# Binder edits against a putative viral endodeoxyribonuclease

The target is a putative endodeoxyribonuclease from a viral metagenome, possibly one domain of it.

Target sequence: MRWTEQEWEDYAEGLRQARIRVERQRGMLIVIFGRPIAKKRPRFVRRGKFVSTYNCQETEEGRWLWEAKGQIHEMLTGPITMKCNFFFARPKSHFGTGKNHNKLKSSAPTFHTQTPDIDNLQKFVKDCLNGIAYKDDCQIIYVEASKMWAEADERTEIILM

Starting binder, the first template: MEIKWRRVRVTNPVGVTQEAEVPESLVKDEESLLELSRSDDPDALVIRLPDGSEAPSVGRYRRIEIL

The two are predicted to dock like this:
């Protein structure tokens, strides 16, 4: 499910205001759309010729990093507080059918209690931003993280202070 | 039969711009590119990043400017 144009404009304005507030405190706001990515080991990536068609995770990680780099102005020095919000799209089974296709079922779960694990989501973010937003992730002294169902668009929201 | 790429400038949700490329065959106008980028079909718009890799456009863009 995706935001309507008006909902999108409201979200974008809220982000603009939040970015101004965060940057005045010398922090960063980073928002990357798309399914949140979790740190994992490849079980196999290339075994001879069989995995030649596409490597979707490496492509998604490259795009994620490119978008993140575009939002990072300088490296943060000193101790860092990191807050991450991970938003996953609800499957169609959470919604009604026919004319109710955009209405959430009363039986739909409130909380996202499925894979990926929240610690793997945090690990991906920490590793990707290492050397870009900060020199070493040991600078991070406090982490908040949440994993939730998206109200519409999948995304990862990150605040570094 | 080579894909011809058109340079574009995309604006992300926080107002920061970055350059990328889109297939020339998909370039009609900026509004139609933006609609493609917002499609539920992840293959509707493929972008080429500065490192030469290609990715589906799943990013949520406020603007796509044709250069």
């Amino acid at each position: 499910m995706r935001w309507t144009e008006q909902e999108w404009e409201d979200y974008a304005e809220g982000l603009r205001q939040a970015r101004i507030r965060v940057e005045r405190q010398r922090g960063m706001l980073i928002v990357i759309f798309g399914r949140p990515i979790a740190k994992k080991r490849p079980r196999f990536v290339r075994r001879g010729k069989f995995v030649s068609t596409y490597n979707c995770q490496e492509t998604e990680e490259g795009r994620w990093l490119w978008e993140a780099k575009g939002q990072i102005h300088e490296m943060l020095t000193g101790p860092i507080t990191m807050k991450c919000n991970f938003f996953f799209a609800r499957p169609k089974s959470h919604f009604g059918t026919g004319k109710n296709h955009n209405k959430l079922k009363s039986s739909a779960p409130t909380f996202h209690t499925q894979t990926p694990d929240i610690d793997n989501l945090q690990k991906f973010v920490k590793d990707c931003l290492n050397g870009i937003a900060y020199k070493d992730d040991c600078q991070i002294i406090y982490v908040e993280a949440s994993k939730m169902w998206a109200e519409a668009d999948e995304r990862t929201e990150i605040i570094l202070m | 039969m080579e894909i011809k790429w058109r340079r574009v400038r995309v604006t992300n949700p926080v107002g920061v711009t970055q350059e990328a490329e889109v297939p020339e065959s998909l370039v009609k106008d900026e509004e139609s590119l933006l609609e493609l980028s917002r499609s539920d079909d992840p293959d509707a718009l493929v972008i080429r990043l500065p490192d030469g890799s290609e990715a589906p456009s799943v990013g949520r863009y406020r603007r796509i400017e044709i250069l």

Structures and outcomes alike are computed, not measured: a model predicts each complex, and each edit is judged by comparing the predicted interfaces.

Step 1. The edits are Q18L and P50E. In the binder's second strand, Gln18 hydrogen-bonds through its side chain to the backbone of the target's Trp66 and rests on Trp66 and Gly70. Pro50, in a loop, also lies against Trp66. What happens when the polar residue turns greasy and the proline turns acidic?

Prediction: the pair is harmful, and the template stays. The model cannot place the new side chains reliably. A likely reason is that leucine cannot replace glutamine's hydrogen bond, though the two edits are not separated.

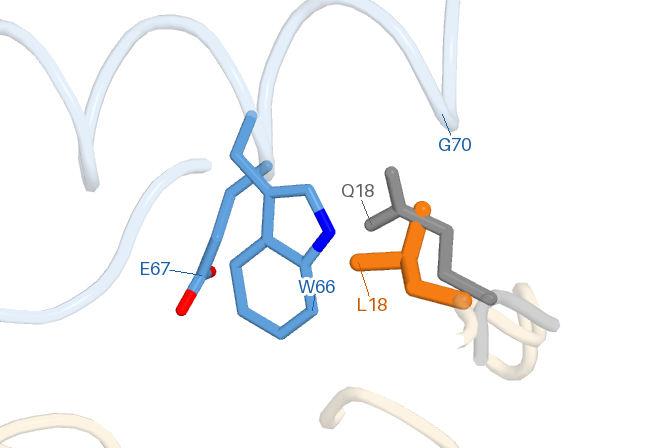
Close-up of Q18L, with the old side chain gray, the new one orange, and the target's Trp66, Glu67 and Gly70 blue. Only one of the repeated predictions is pictured each time, with dashes for its possible hydrogen bonds; the text follows the consensus of the predictions, so the two can differ.

Step 2. The edits are L49M and R60K. Leu49, on the binder's third strand, covers the target's Trp66. Arg60, in a loop, forms a salt bridge with the target's Asp153, touches Trp8 and Phe33, and sits near the like-charged Arg2. Does a similar side chain do at each place?

Prediction: the pair is harmless, with computed binding about level, and the template stays. Met49 reaches Trp66, Gly62 and Arg63, while Lys60 keeps all of Arg60's contacts. Probably the greasy character at 49 and the positive charge at 60 are what count.

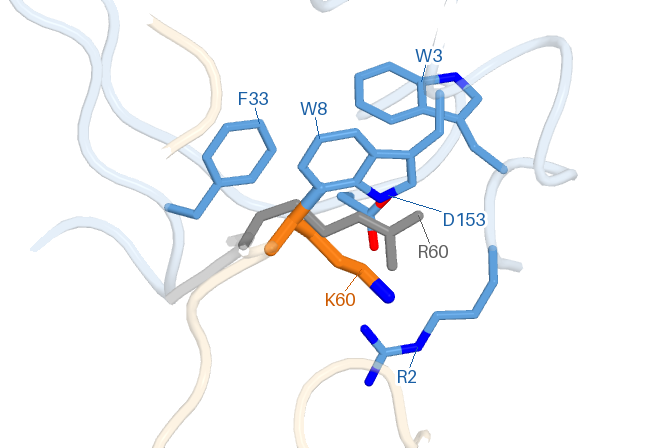
Close-up of R60K, with the target's Arg2, Trp3, Trp8, Phe33 and Asp153.

Step 3. The edits are V14F and L49N. Val14, in a binder loop, touches the target's Leu15, Arg19 and Gln71, and its backbone hydrogen-bonds to Arg19. Leu49 again covers Trp66. Can the loop take an aromatic ring while the strand takes a polar amide?

Prediction: the pair underperforms the template in silico, so the template stays. Neither new side chain has a trustworthy position. Asparagine offers Trp66 less greasy surface than leucine, which may contribute; the share owed to Phe14 is unknown.

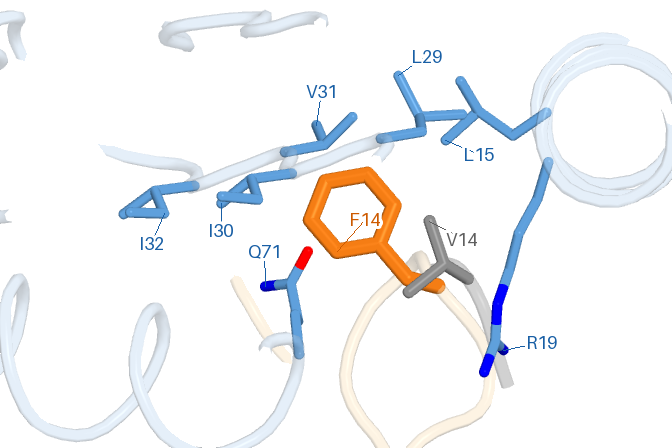
Close-up of V14F, laid onto the earlier design's pose, with the target's Leu15, Arg19, Leu29, Ile30, Val31, Ile32 and Gln71.

Step 4. The edits are D40L and R60E. Asp40, in a binder loop, only grazes the target's Arg2. Arg60 holds its salt bridge with Asp153 and its contacts with Trp8 and Phe33. What if one charge is removed and the other reversed?

Prediction: computed binding goes down, and the template stays. The model offers no dependable contacts for either new residue. Glu60 would bring a negative charge towards the negative Asp153, a plausible cause, although D40L may share the blame.

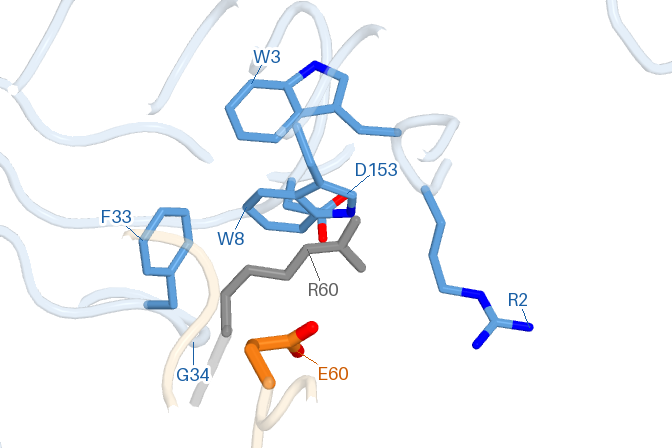
Close-up of R60E, with the target's Arg2, Trp3, Trp8, Phe33, Gly34 and Asp153.

Step 5. The edits are S39G and E54A. Both binder residues sit at the margin: Ser39, in a loop, lightly meets the target's Arg2, and Glu54, on the fourth strand, lightly meets Thr59. Does trimming both side chains matter?

Prediction: predicted affinity barely moves, and the template stays. Gly39 gains a backbone hydrogen bond to Arg2, while Ala54 makes only slight contact with the target's Tyr54 and Thr59. The old side chains did little here, which probably explains the small effect.

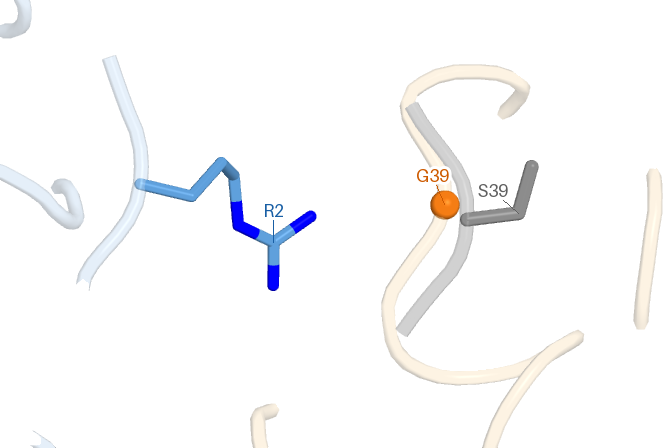
Close-up of S39G, with the target's Arg2.

Step 6. The edits are I47L and G59I. Ile47, on the binder's third strand, lies on the target's Trp66. Gly59, in a loop, has only faint contact with Phe33, Arg63 and Glu67. What does a reshaped side chain at 47 do, together with a large greasy one at 59?

Prediction: the pair is strongly helpful and becomes the new template. Leu47 stays on Trp66, and Ile59 now sits firmly against Phe33 and Glu67. Nearby, Asn12 gains Phe33 and Pro13 gains Ala12, while Val14 loses Gln71, Val16 loses Gly70, and Arg38 loses a backbone hydrogen bond to Arg2. The added greasy surface at 59 is a likely contributor, but the edits are never tested apart.

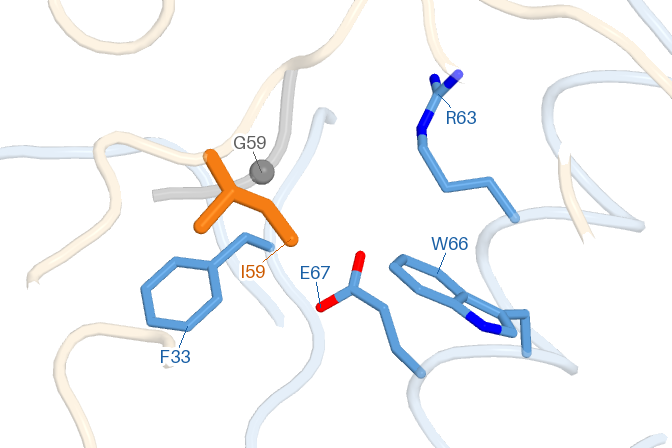
Close-up of G59I, with the target's Phe33, Arg63, Trp66 and Glu67.

Step 7. The edits are E19R and L49N. Glu19, on the binder's second strand, hydrogen-bonds through its backbone to the target's Trp66. Leu49 now covers both Arg63 and Trp66. Can position 19 switch charge while 49 turns polar?

Prediction: the pair is severely harmful, and the template stays. Neither replacement is placed with confidence. The loss of greasy cover over Trp66 may again matter. Glu19's listed contact comes from its backbone, so it does not show why its side chain would.

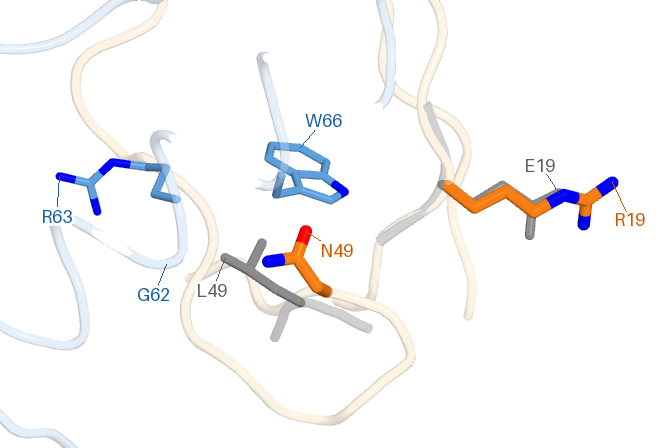
Close-up of L49N and E19R, laid onto the earlier design's pose, with the target's Gly62, Arg63 and Trp66.

Step 8. The edits are V16E and S39P. Val16, on the binder's second strand, touches the target's Gln71. Ser39 has no lasting contact in this template. What follows from a charge at 16 and a proline at 39?

Prediction: computed binding goes down by a wide margin, and the template stays. No new contacts can be read with any certainty. Swapping a greasy residue for a charged one at the interface may be costly, but S39P could contribute too.

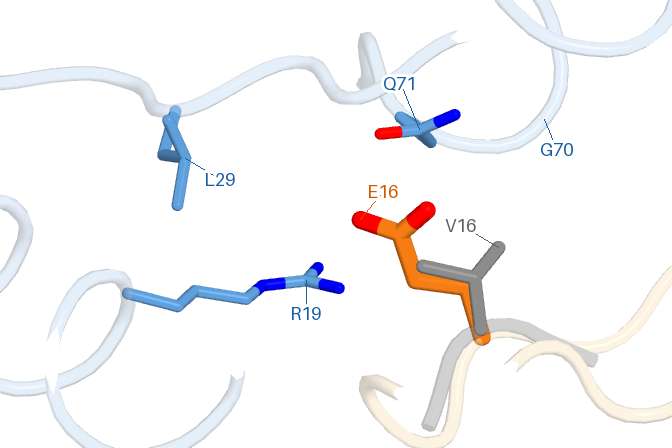
Close-up of V16E, laid onto the earlier design's pose, with the target's Arg19, Leu29, Gly70 and Gln71.

Step 9. The edits are E19L and E54D. Glu19 keeps its backbone hydrogen bond to the target's Trp66, and Glu54 still only brushes Thr59. Is a greasy residue tolerated at 19, beside a shorter acid at 54?

Prediction: the pair underperforms the template badly in silico, and the template stays. The model is unsure where either side chain goes, and the earlier contacts do not explain so large a drop.

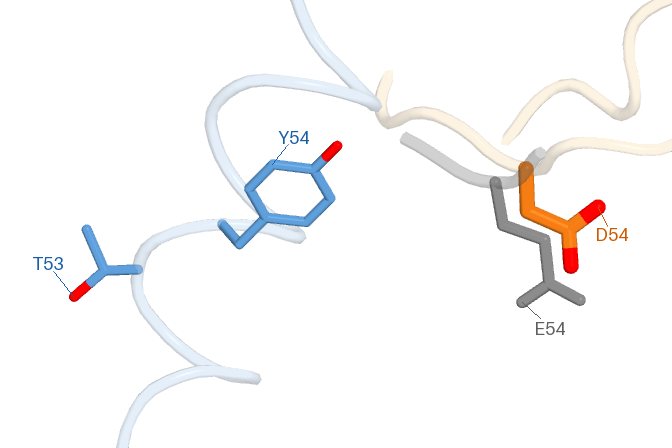
Close-up of E54D, with the target's Thr53 and Tyr54.

Step 10. The edits are D40Y and E54Q. In this template Asp40 forms a salt bridge with the target's Arg2, while Glu54 has its usual light touch on Thr59. Can an aromatic ring stand in for the acid at 40, with a neutral amide at 54?

Prediction: predicted affinity falls sharply, and the template stays. The new contacts remain unresolved. Tyrosine lacks the negative charge that pairs with Arg2, a reasonable suspect, though E54Q is not ruled out.

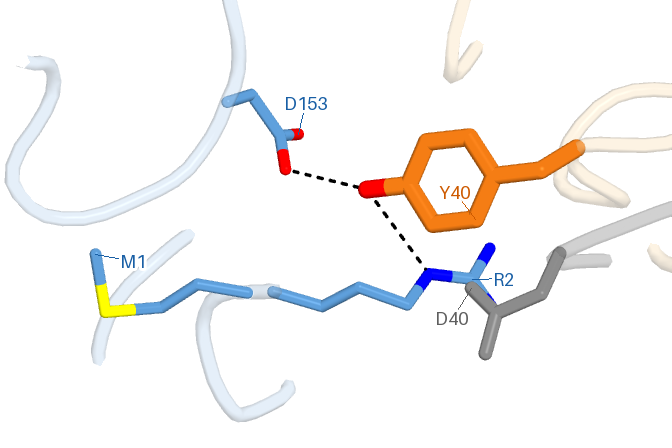
Close-up of D40Y, with the target's Met1, Arg2 and Asp153.

Step 11. The edits are E19D and E54F. Glu19 offers the same backbone hydrogen bond to the target's Trp66, and Glu54 the same weak contact with Thr59. Does keeping the acid at 19 help when 54 becomes aromatic?

Prediction: the pair is very harmful, and the template stays. Neither residue settles into a believable position. The known contacts leave the cause open, and the blame cannot be divided.

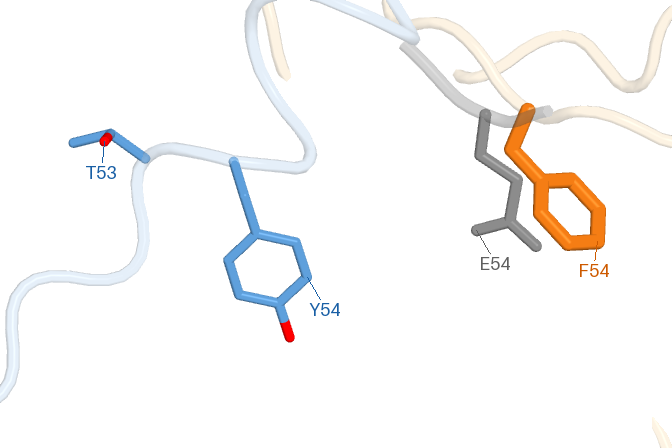
Close-up of E54F, with the target's Thr53 and Tyr54.

Step 12. The edits are V14L and A55S. Val14 touches the target's Leu15 and Val31. Ala55, on the binder's fourth strand, weakly meets Thr59 and Arg63. What do a slightly longer greasy side chain and a small hydroxyl bring?

Prediction: the pair outperforms the template in silico and replaces it. Leu14 touches Leu15, Arg19 and Val31, with a backbone hydrogen bond to Arg19, and Ser55 hydrogen-bonds to Arg63. Leucine's extra greasy surface may help, but this step does not separate it from the serine.

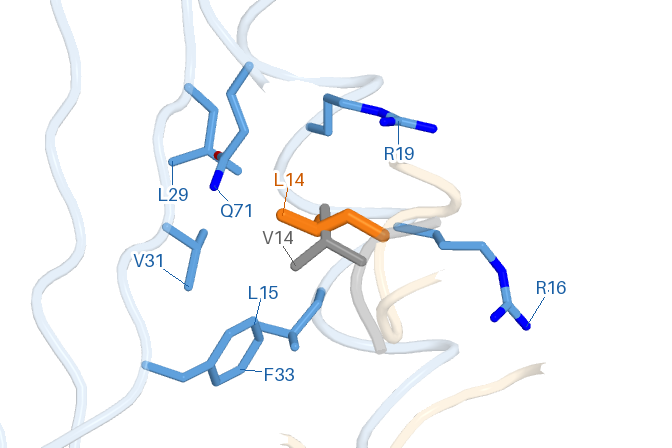
Close-up of V14L, with the target's Leu15, Arg16, Arg19, Leu29, Val31, Phe33 and Gln71.

Step 13. The edits are Q18L and P50E, the pair from Step 1 on a changed template. Gln18 still hydrogen-bonds to the backbone of the target's Trp66 and touches Trp66 and Gly70; Pro50 still lies on Trp66. Does the new background alter the answer?

Prediction: the pair is harmful again, this time heavily, and the template stays. The replacements have no reliable pose. Loss of Gln18's hydrogen bond remains a sensible inference, still entangled with P50E.

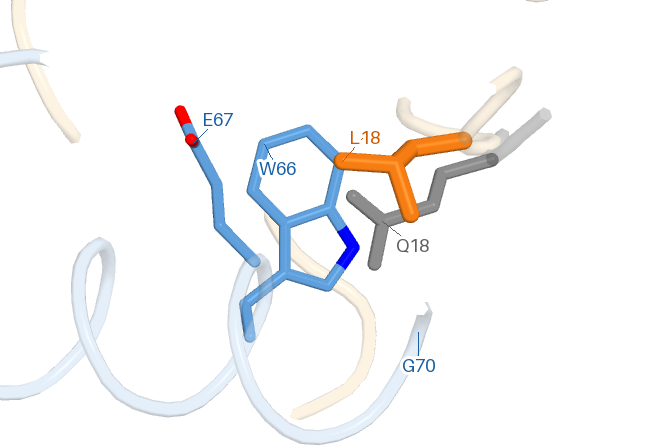
Close-up of Q18L on the newer template, with the target's Trp66, Glu67 and Gly70.

Step 14. The edits are L14I and S55P. Leu14 touches the target's Leu15, Arg19 and Val31 and hydrogen-bonds to Arg19 through its backbone. Ser55 hydrogen-bonds to Arg63. Will a greasy residue of equal size serve at 14, with proline at 55?

Prediction: computed binding goes down greatly, and the template stays. Neither side chain can be located confidently. Proline cannot supply the serine's side-chain hydrogen bond, which may play a part, but L14I is not cleared.

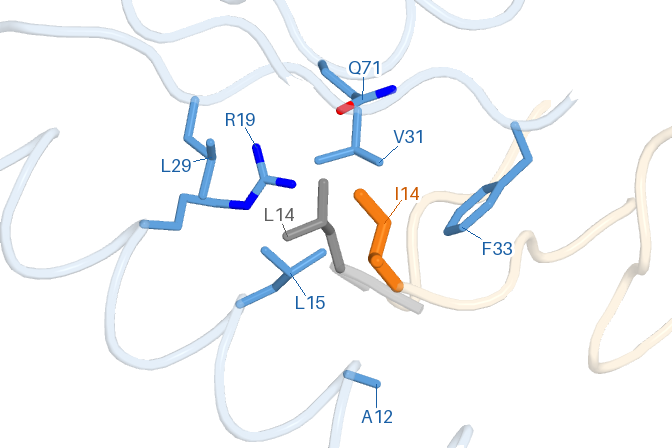
Close-up of L14I, with the target's Ala12, Leu15, Arg19, Leu29, Val31, Phe33 and Gln71.

Step 15. The edits are S53T and S55A. Ser53, on the binder's fourth strand, has no stable contact with the target, whereas Ser55 hydrogen-bonds to the target's Arg63. What if 53 gains a methyl group and 55 returns to alanine?

Prediction: the pair is helpful and becomes the new template. Thr53 now rests on Thr59, while Ala55 only skims Thr59 and Arg63. The added contact at 53 may outweigh the lost hydrogen bond at 55.

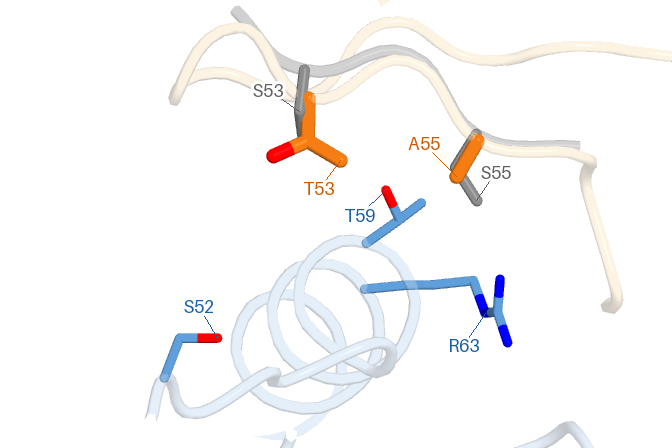
Close-up of S55A and S53T, with the target's Ser52, Thr59 and Arg63.

Step 16. The edits are V16F and E54N. Val16 touches the target's Gln71, and Glu54 grazes Thr59. Does a large aromatic ring improve on valine, with an amide at 54?

Prediction: predicted affinity falls steeply, and the template stays. Phe16 does reach Arg19, Gln71 and His73, and Asn54 still grazes Thr59. Yet Asn12 loses Phe33, and Arg60 loses its packing against Asp153 while moving onto the like-charged Arg2. The ring's bulk may disturb the neighbours, so more contact at one position need not mean a better interface.

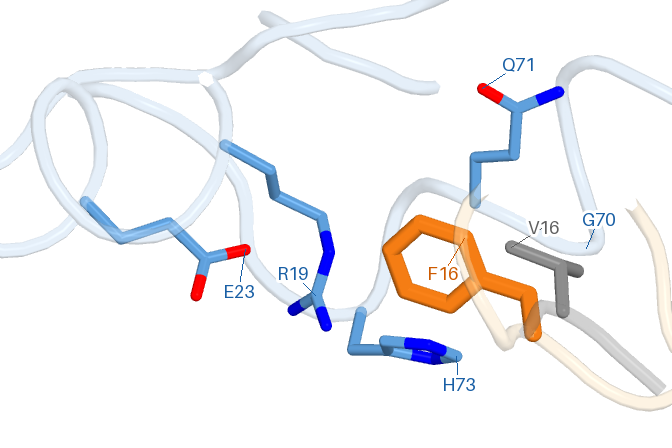
Close-up of V16F, with the target's Arg19, Glu23, Gly70, Gln71 and His73.

The overall best is the design from Step 15, predicted to be far better than the start. It carries V14L, I47L, S53T and G59I, with alanine back at 55.

Final sequence: MEIKWRRVRVTNPLGVTQEAEVPESLVKDEESLLELSRSDDPDALVLRLPDGTEAPSVIRYRRIEIL

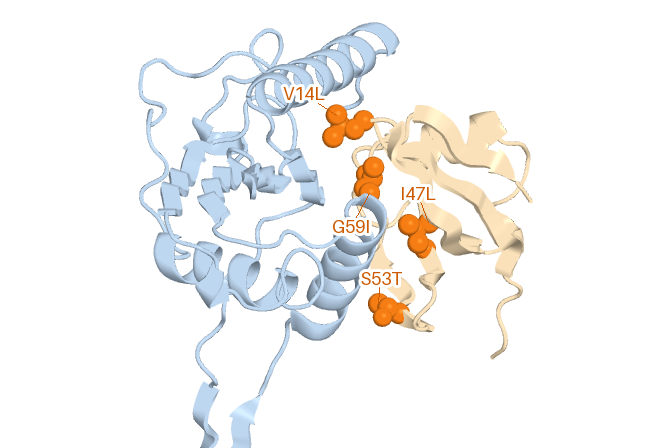
The whole final complex, with the target pale blue, the binder pale orange, and the side chains that differ from the start as orange spheres.

What this target wants from a binder, as the predictions favor it, begins with greasy cover over its Trp66. Val10, Ala20, Leu47, Leu49 and Pro50 provide it. Position 49 accepts methionine, while both pairs containing asparagine there fail. Gln18 adds a polar side chain that hydrogen-bonds to Trp66's backbone, and it is best kept.

A second greasy area joins Leu14, near the target's Leu15 and Val31, to Ile59, near Phe33. Leucine is the favored choice at 14, since the pairs with phenylalanine or isoleucine do worse. At 16, medium-sized valine is safer than glutamate or phenylalanine.

Charge matters at the edges. Position 60 needs a positive side chain facing Asp153, and lysine serves about as well as arginine. Asp40 suits Arg2, and the pairs that replace it fail. Glu19 is also best left alone, although its contacts do not say why. At 54, alanine is harmless in its pair, while the other replacements appear only in failing ones. Threonine at 53 and alanine at 55 work together.

Avoid polar swaps over Trp66, a negative charge facing Asp153, and bulk at 16. Because the edits come in pairs, most of these lessons stay provisional until each edit is tested alone.